The starting design is an antibody Fv that sits across the loops and adjoining strands of a tail protein from a viral metagenome.

Target: MRAQITHRMEKVGPETVAILDDVTSGTFTFRKSGWLRAIEWESSNYASAATFTIAIADADGFTLYTSGALAHDSSGYIADVNRIIVDEEHTVTVTTGDPGVGGASINVTLLMER

Starting design: VH: EVQLQESGPSLVKPSQTLSLTCSVTGDRFSDIALSWIRKFPGNKLEYMGYITYSGEAYYHPSLKSRISITRDTSKNQHYLQLSSVTTEDTATYYCANTAGDYWGEGTLVTVSA VL: DIVLTQSPATLSVTPGDSVSLSCRASQSVKNKLHWYQQKSHESPRLLIKYATELQSGIPSRFSGSGSGTDFTLSINSVETEDFGMYFCQQTKSKQLTFGGGTKLEIK

All structures and effects on binding are computed, and none has been tested experimentally. Numbering is sequential along each chain; antibody residues are marked VH or VL, and unmarked residues are the target's.

The target's Val101 and Gly102 lie at the centre, surrounded by VH Ala33, VH Tyr50, VH Thr52, VH Thr98, VL Thr91 and VL Leu96. VH Phe29 and VH Tyr53 cover the surface around Ser44 and Ser105. VH Arg28 forms a salt bridge with Glu42, and VL Lys32 pairs with Asp22 and Asp98. Each variant is built on and compared with the best design so far, called the reference.

The first variant changes VH threonine 98 to aspartate. The threonine rests against Val101 and Gly102 and hydrogen-bonds to the Val101 backbone. Predicted affinity sinks far below the reference. No reliable bound arrangement emerges, perhaps because a carboxylate is costly to bury against this nonpolar stretch.

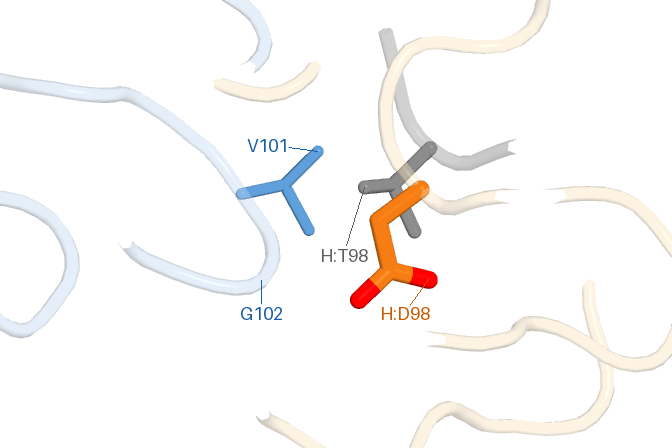
VH threonine 98 to aspartate beside Val101 and Gly102, with the old side chain gray, the new one orange and target residues blue. Here and below, any dashes link polar atoms that lie close in one sampled model; the text follows the consensus of the predictions, so the two can differ.

VL glutamate 53 to threonine replaces a residue that only grazes Ala49. The modelled interface is better, and this variant becomes the reference. The threonine makes no lasting contact, but nearby VL Lys49 gains a hydrogen bond to the Ala47 backbone. Removing the negative charge may free that lysine to reach the target.

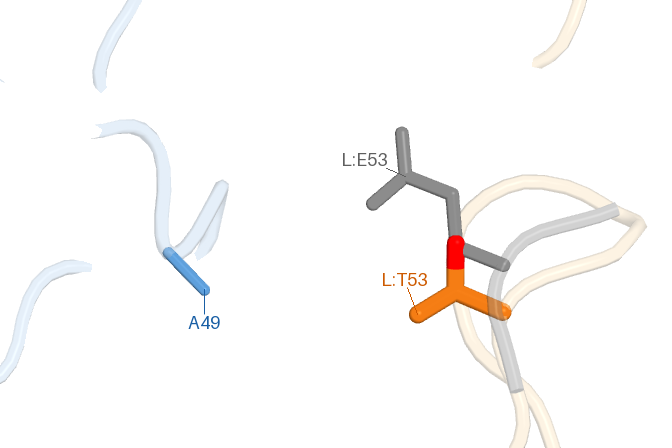
VL glutamate 53 to threonine, with Ala49.

VL lysine 30 to serine alters a position with no stable hold on the target. The interaction is predicted to gain strength, and the substitution is kept. Serine also stays out of contact. Across the interface, VH Arg28 gains a hydrogen bond to the Asp73 backbone, though the contacts do not explain the connection.

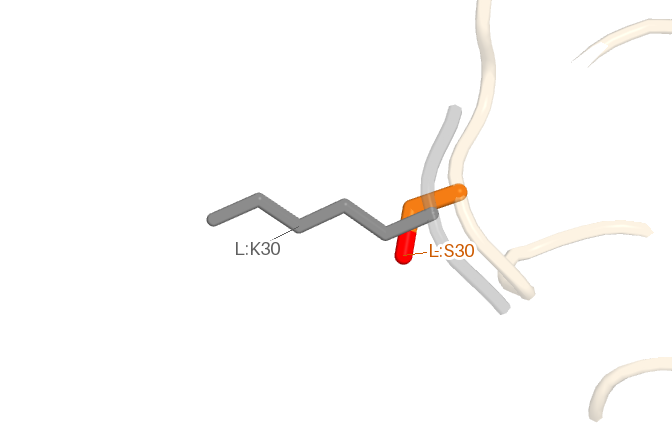
VL lysine 30 to serine, with no target residue near enough to show.

Three VH substitutions come together: tyrosine 53 to alanine, alanine 99 to threonine and aspartate 101 to tyrosine. VH Tyr53 covers Ser44 and Gly103 through Ser105 and bonds to the Asn45 and Gly102 backbones. VH Ala99 touches Ala47, and VH Asp101 hydrogen-bonds to Asn45. The combination is expected to weaken binding greatly. The variant has no dependable placement; lost aromatic packing and crowding are both plausible causes.

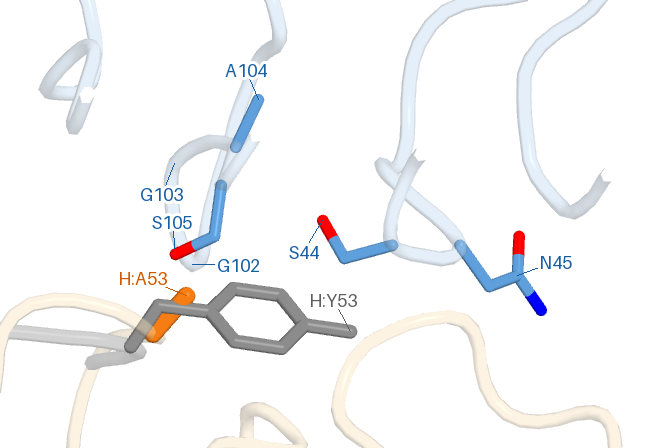
VH tyrosine 53 to alanine, with Ser44, Asn45 and Gly102 through Ser105.

VH alanine 57 to proline changes a residue that makes no persistent target contact. Computed affinity falls below the reference. The proline makes none either, so its restricted backbone may be disturbing the loop that carries VH Tyr53.

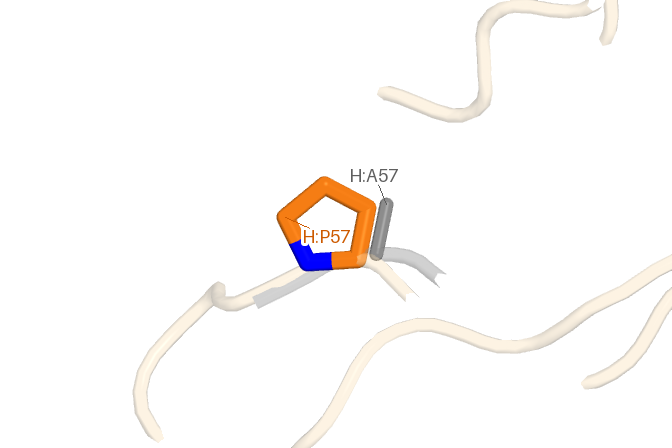
VH alanine 57 to proline, with no target residue in range.

The next variant combines VH aspartate 31 to asparagine, VH threonine 52 to aspartate and VL leucine 96 to proline. The original aspartate has no regular partner, the threonine touches Gly102, and the leucine touches Val101. The predicted interface improves, and all three are carried forward.

VH Asn31 brushes Ser105, VH Asp52 stays against Gly102, and VL Pro96 scarcely reaches Val101. VH Ser54 now meets Leu20 and VL Lys32 adds a salt bridge to Asp21, while VH Tyr53 loses its bond to Asn45. A better fit around Leu20 and Asp21 may account for the gain, but no single substitution can be credited.

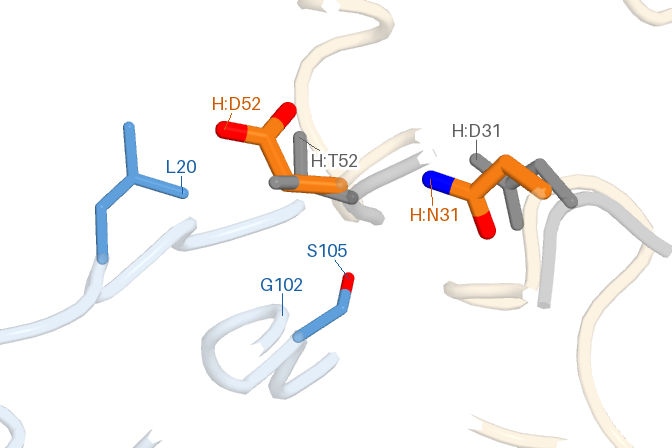
VH threonine 52 to aspartate and VH aspartate 31 to asparagine, with Leu20, Gly102 and Ser105.

VH tyrosine 50 to leucine removes a ring lying against Val101 and Gly102. The modelled interaction keeps about the same strength, and the reference stands. Leucine touches only Val101. Asp21 loses its salt bridge with VL Lys32, but its backbone gains a hydrogen bond from VL Lys94. Nonpolar contact with Val101 may be most of what this position needs.

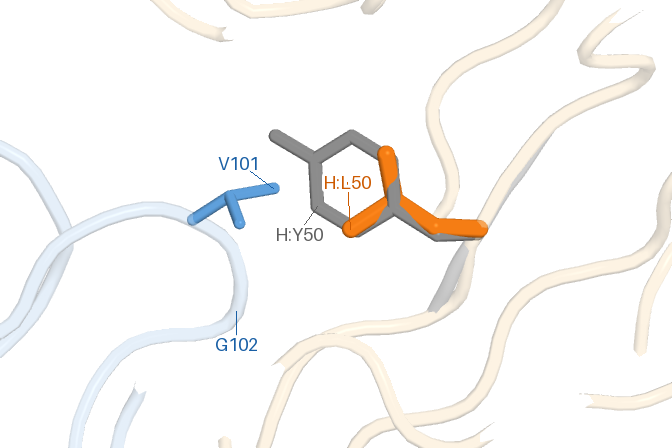
VH tyrosine 50 to leucine, with Val101 and Gly102.

In VH, alanine 33 to proline accompanies aspartate 52 to threonine and tyrosine 53 to phenylalanine. The first two positions touch Gly102, while the tyrosine bonds to its backbone and covers the adjoining surface. Together the substitutions weaken predicted binding. The new residues preserve those contacts, yet VH Ser54 leaves Leu20 and VL Lys32 leaves Asp21. Both contacts arrived alongside VH Asp52, which suggests, without proving, that the aspartate supports them.

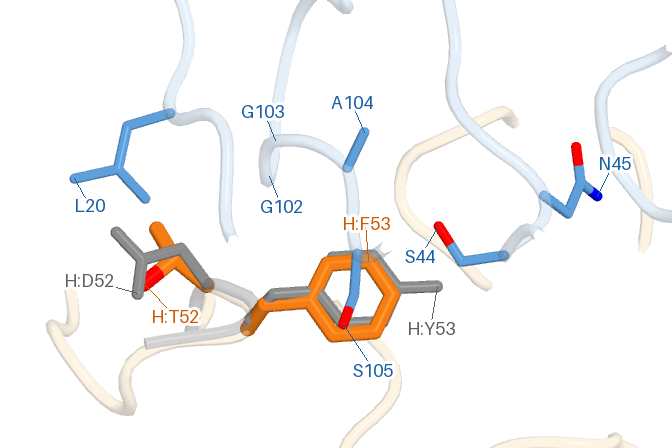
VH tyrosine 53 to phenylalanine and VH aspartate 52 to threonine, with Leu20, Ser44 and Gly102 through Ser105.

VH aspartate 52 to tyrosine changes only this neighbour of Gly102. Affinity is expected to drop below the reference. Tyrosine touches Leu20, Asp21 and Gly102 and hydrogen-bonds to Asp21, but VH Ser54 again loses Leu20 and VL Lys32 loses Asp21. The ring seems to win its contacts at the expense of more useful ones.

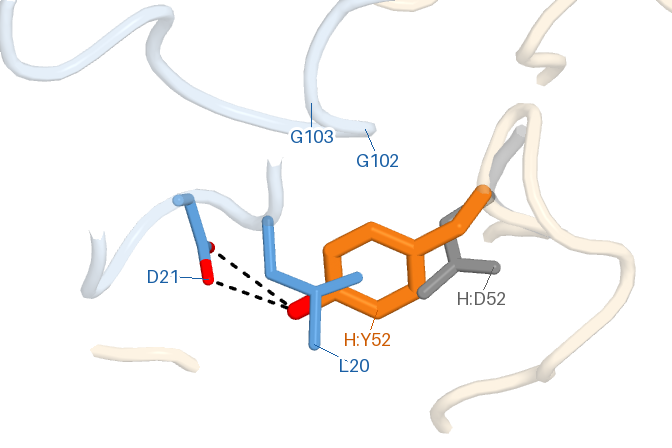
VH aspartate 52 to tyrosine, with Leu20, Asp21, Gly102 and Gly103.

Another VH variant joins phenylalanine 29 to aspartate, aspartate 52 to histidine and tyrosine 53 to asparagine. The phenylalanine spans Glu42 through Ser44, Ser105 and Asn107, and the other two hold the Gly102 loop. The computed interface is far worse, with no convincing bound position. Losing two broad rings and placing an acid near Glu42 could both contribute.

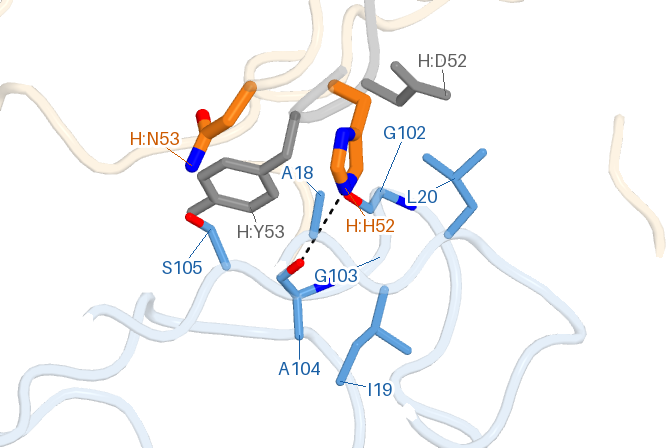
VH aspartate 52 to histidine and VH tyrosine 53 to asparagine, with Ala18 through Leu20 and Gly102 through Ser105.

VH aspartate 52 to leucine makes the side chain against Gly102 nonpolar. The predicted interaction loses much of its strength. Leucine still touches Gly102, but VH Tyr50 no longer does, VH Tyr53 loses its backbone bond there, and VH Ser54 leaves Leu20. The bulkier branched group probably disturbs the close approach that glycine allows.

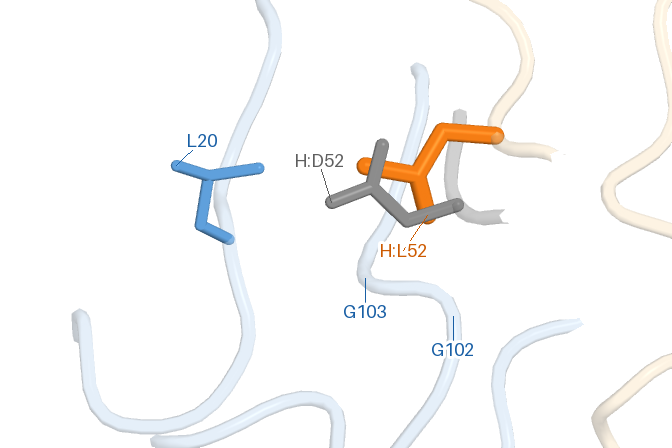
VH aspartate 52 to leucine, with Leu20, Gly102 and Gly103.

Tyrosine 50 to aspartate, tyrosine 53 to lysine and tyrosine 102 to phenylalanine are combined in VH. The first two rings line the stretch from Val101 to Ser105, and the third skims Asn45. The set sharply weakens modelled binding. No trustworthy complex results, plausibly because charged groups replace rings where the target offers little compensating charge.

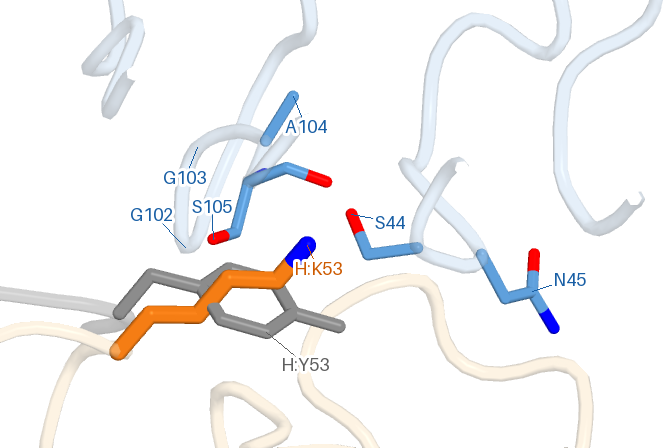
VH tyrosine 53 to lysine, overlaid on the reference's pose, with Ser44, Asn45 and Gly102 through Ser105.

VL lysine 94 to histidine replaces a residue that, in the current reference, forms salt bridges with Asp21 and Asp22. Predicted affinity stays roughly level, and the lysine is retained. Histidine simply rests against Asp21. The bridges may add little because VL Lys32 already pairs with both acids.

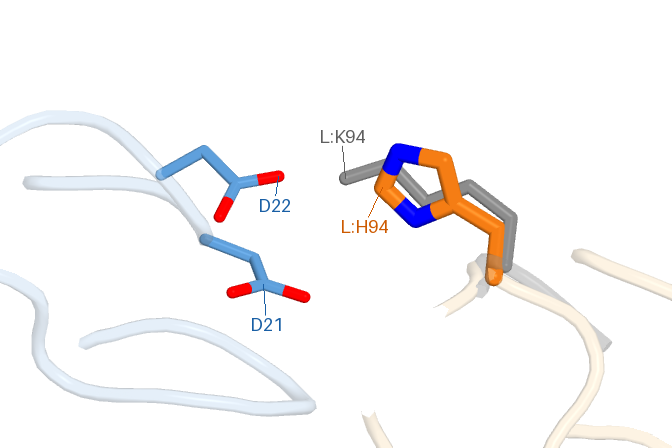
VL lysine 94 to histidine, with Asp21 and Asp22.

A VL variant combines lysine 49 to glutamate, tyrosine 50 to glutamine and lysine 94 to glycine. The old residues respectively bond to the Ala47 backbone, lie on Ser48, and pair with Asp21 and Asp22. The interface is expected to be much worse. Glutamate touches Ala47 without the bond, glutamine only grazes it, and glycine has no lasting partner. VH Ala99 loses Ala47, although VL Pro96 settles against Val101. A loosened hold on Ala47 and Ser48 may compound the loss of positive charge.

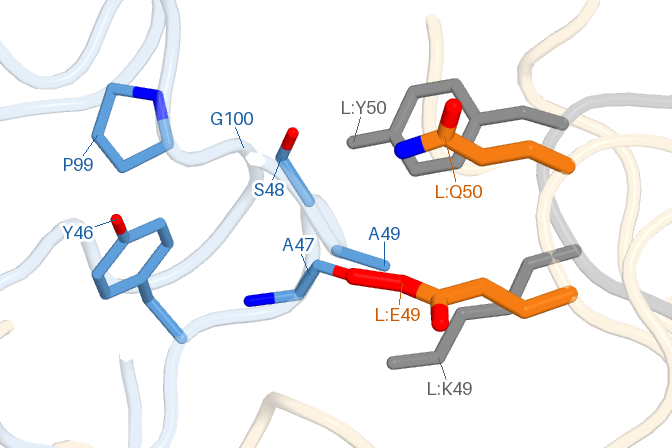
VL lysine 49 to glutamate and VL tyrosine 50 to glutamine, with Tyr46 through Ala49, Pro99 and Gly100.

In VH, arginine 28 to tyrosine comes with phenylalanine 29 to valine and tyrosine 53 to tryptophan. The arginine engages Asp73 and Ser74, and the two rings share Ser44 and Ser105. The computed interaction loses considerable strength. Tryptophan keeps its predecessor's contacts and adds a bond to the Gly103 backbone, while VL Tyr50 gains Ala47. However, VH Tyr28 lies on Glu42 instead of Asp73, valine loses hold of the target, and VL Lys32 leaves Asp21. These losses probably outweigh the additions.

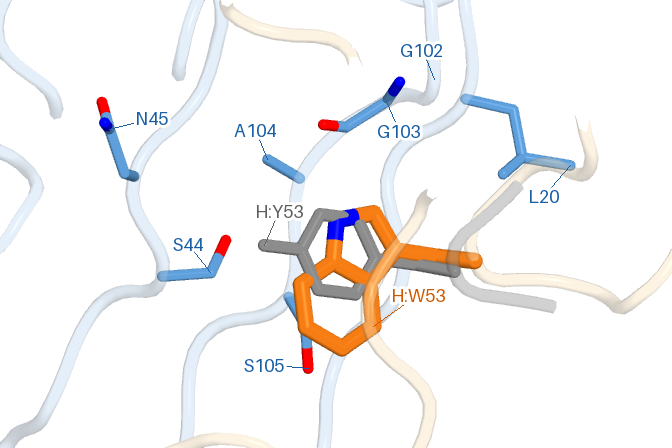
VH tyrosine 53 to tryptophan, with Leu20, Ser44, Asn45 and Gly102 through Ser105.

VH phenylalanine 29 to leucine, VH aspartate 101 to glutamate and VL tyrosine 50 to lysine alter the contacts with the strand surface around Ser105, with Asn45 and with Ser48, respectively. Together they greatly weaken predicted binding. Leucine misses Glu42 and Ser43, glutamate keeps the Asn45 bond but approaches the like-charged Asp73, and lysine still touches Ser48. VL Lys94 also loses Asp22. Reduced packing and repulsion may outweigh new hydrogen bonds from VH Asn97 to Asn45 and VH Tyr102 to Asp73.

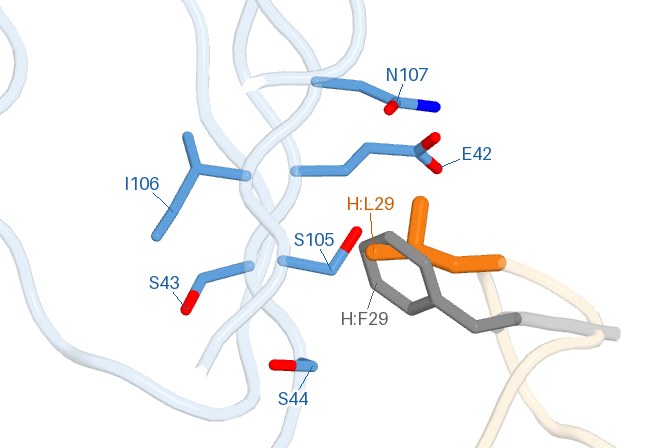
VH phenylalanine 29 to leucine, with Glu42 through Ser44 and Ser105 through Asn107.

The best design therefore carries VH Asn31, VH Asp52, VL Ser30, VL Thr53 and VL Pro96. Its interface is modelled with confidence and predicted to be far better than the starting one.

Final design: VH: EVQLQESGPSLVKPSQTLSLTCSVTGDRFSNIALSWIRKFPGNKLEYMGYIDYSGEAYYHPSLKSRISITRDTSKNQHYLQLSSVTTEDTATYYCANTAGDYWGEGTLVTVSA VL: DIVLTQSPATLSVTPGDSVSLSCRASQSVSNKLHWYQQKSHESPRLLIKYATTLQSGIPSRFSGSGSGTDFTLSINSVETEDFGMYFCQQTKSKQPTFGGGTKLEIK

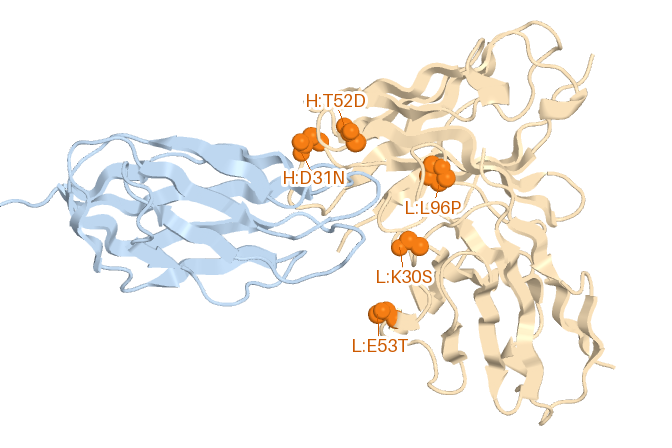
The final complex, with the target pale blue, the binder pale orange and side chains that differ from the start as orange spheres.

The predictions favor a close fit around Val101 and Gly102: threonine at VH 98, aspartate at VH 52, and tyrosine or leucine at VH 50. They favor aromatic cover of the Ser44 and Ser105 surface by VH Phe29 and VH Tyr53, although that evidence comes from combined substitutions. Around this core, the preferred design pairs VH Arg28 with Asp73, VH Asp101 with Asn45, VL Lys49 with the Ala47 backbone, VL Tyr50 with Ser48, and VL Lys32 with Asp21, Asp22 and Asp98. Small neutral residues suit VL 30 and VL 53, and VL 94 accepts lysine or histidine.

The predictions disfavor aspartate at VH 98, leucine or tyrosine at VH 52, proline at VH 57, and combinations that strip away the aromatic cover. An added contact is best judged by what it costs the neighbouring residues.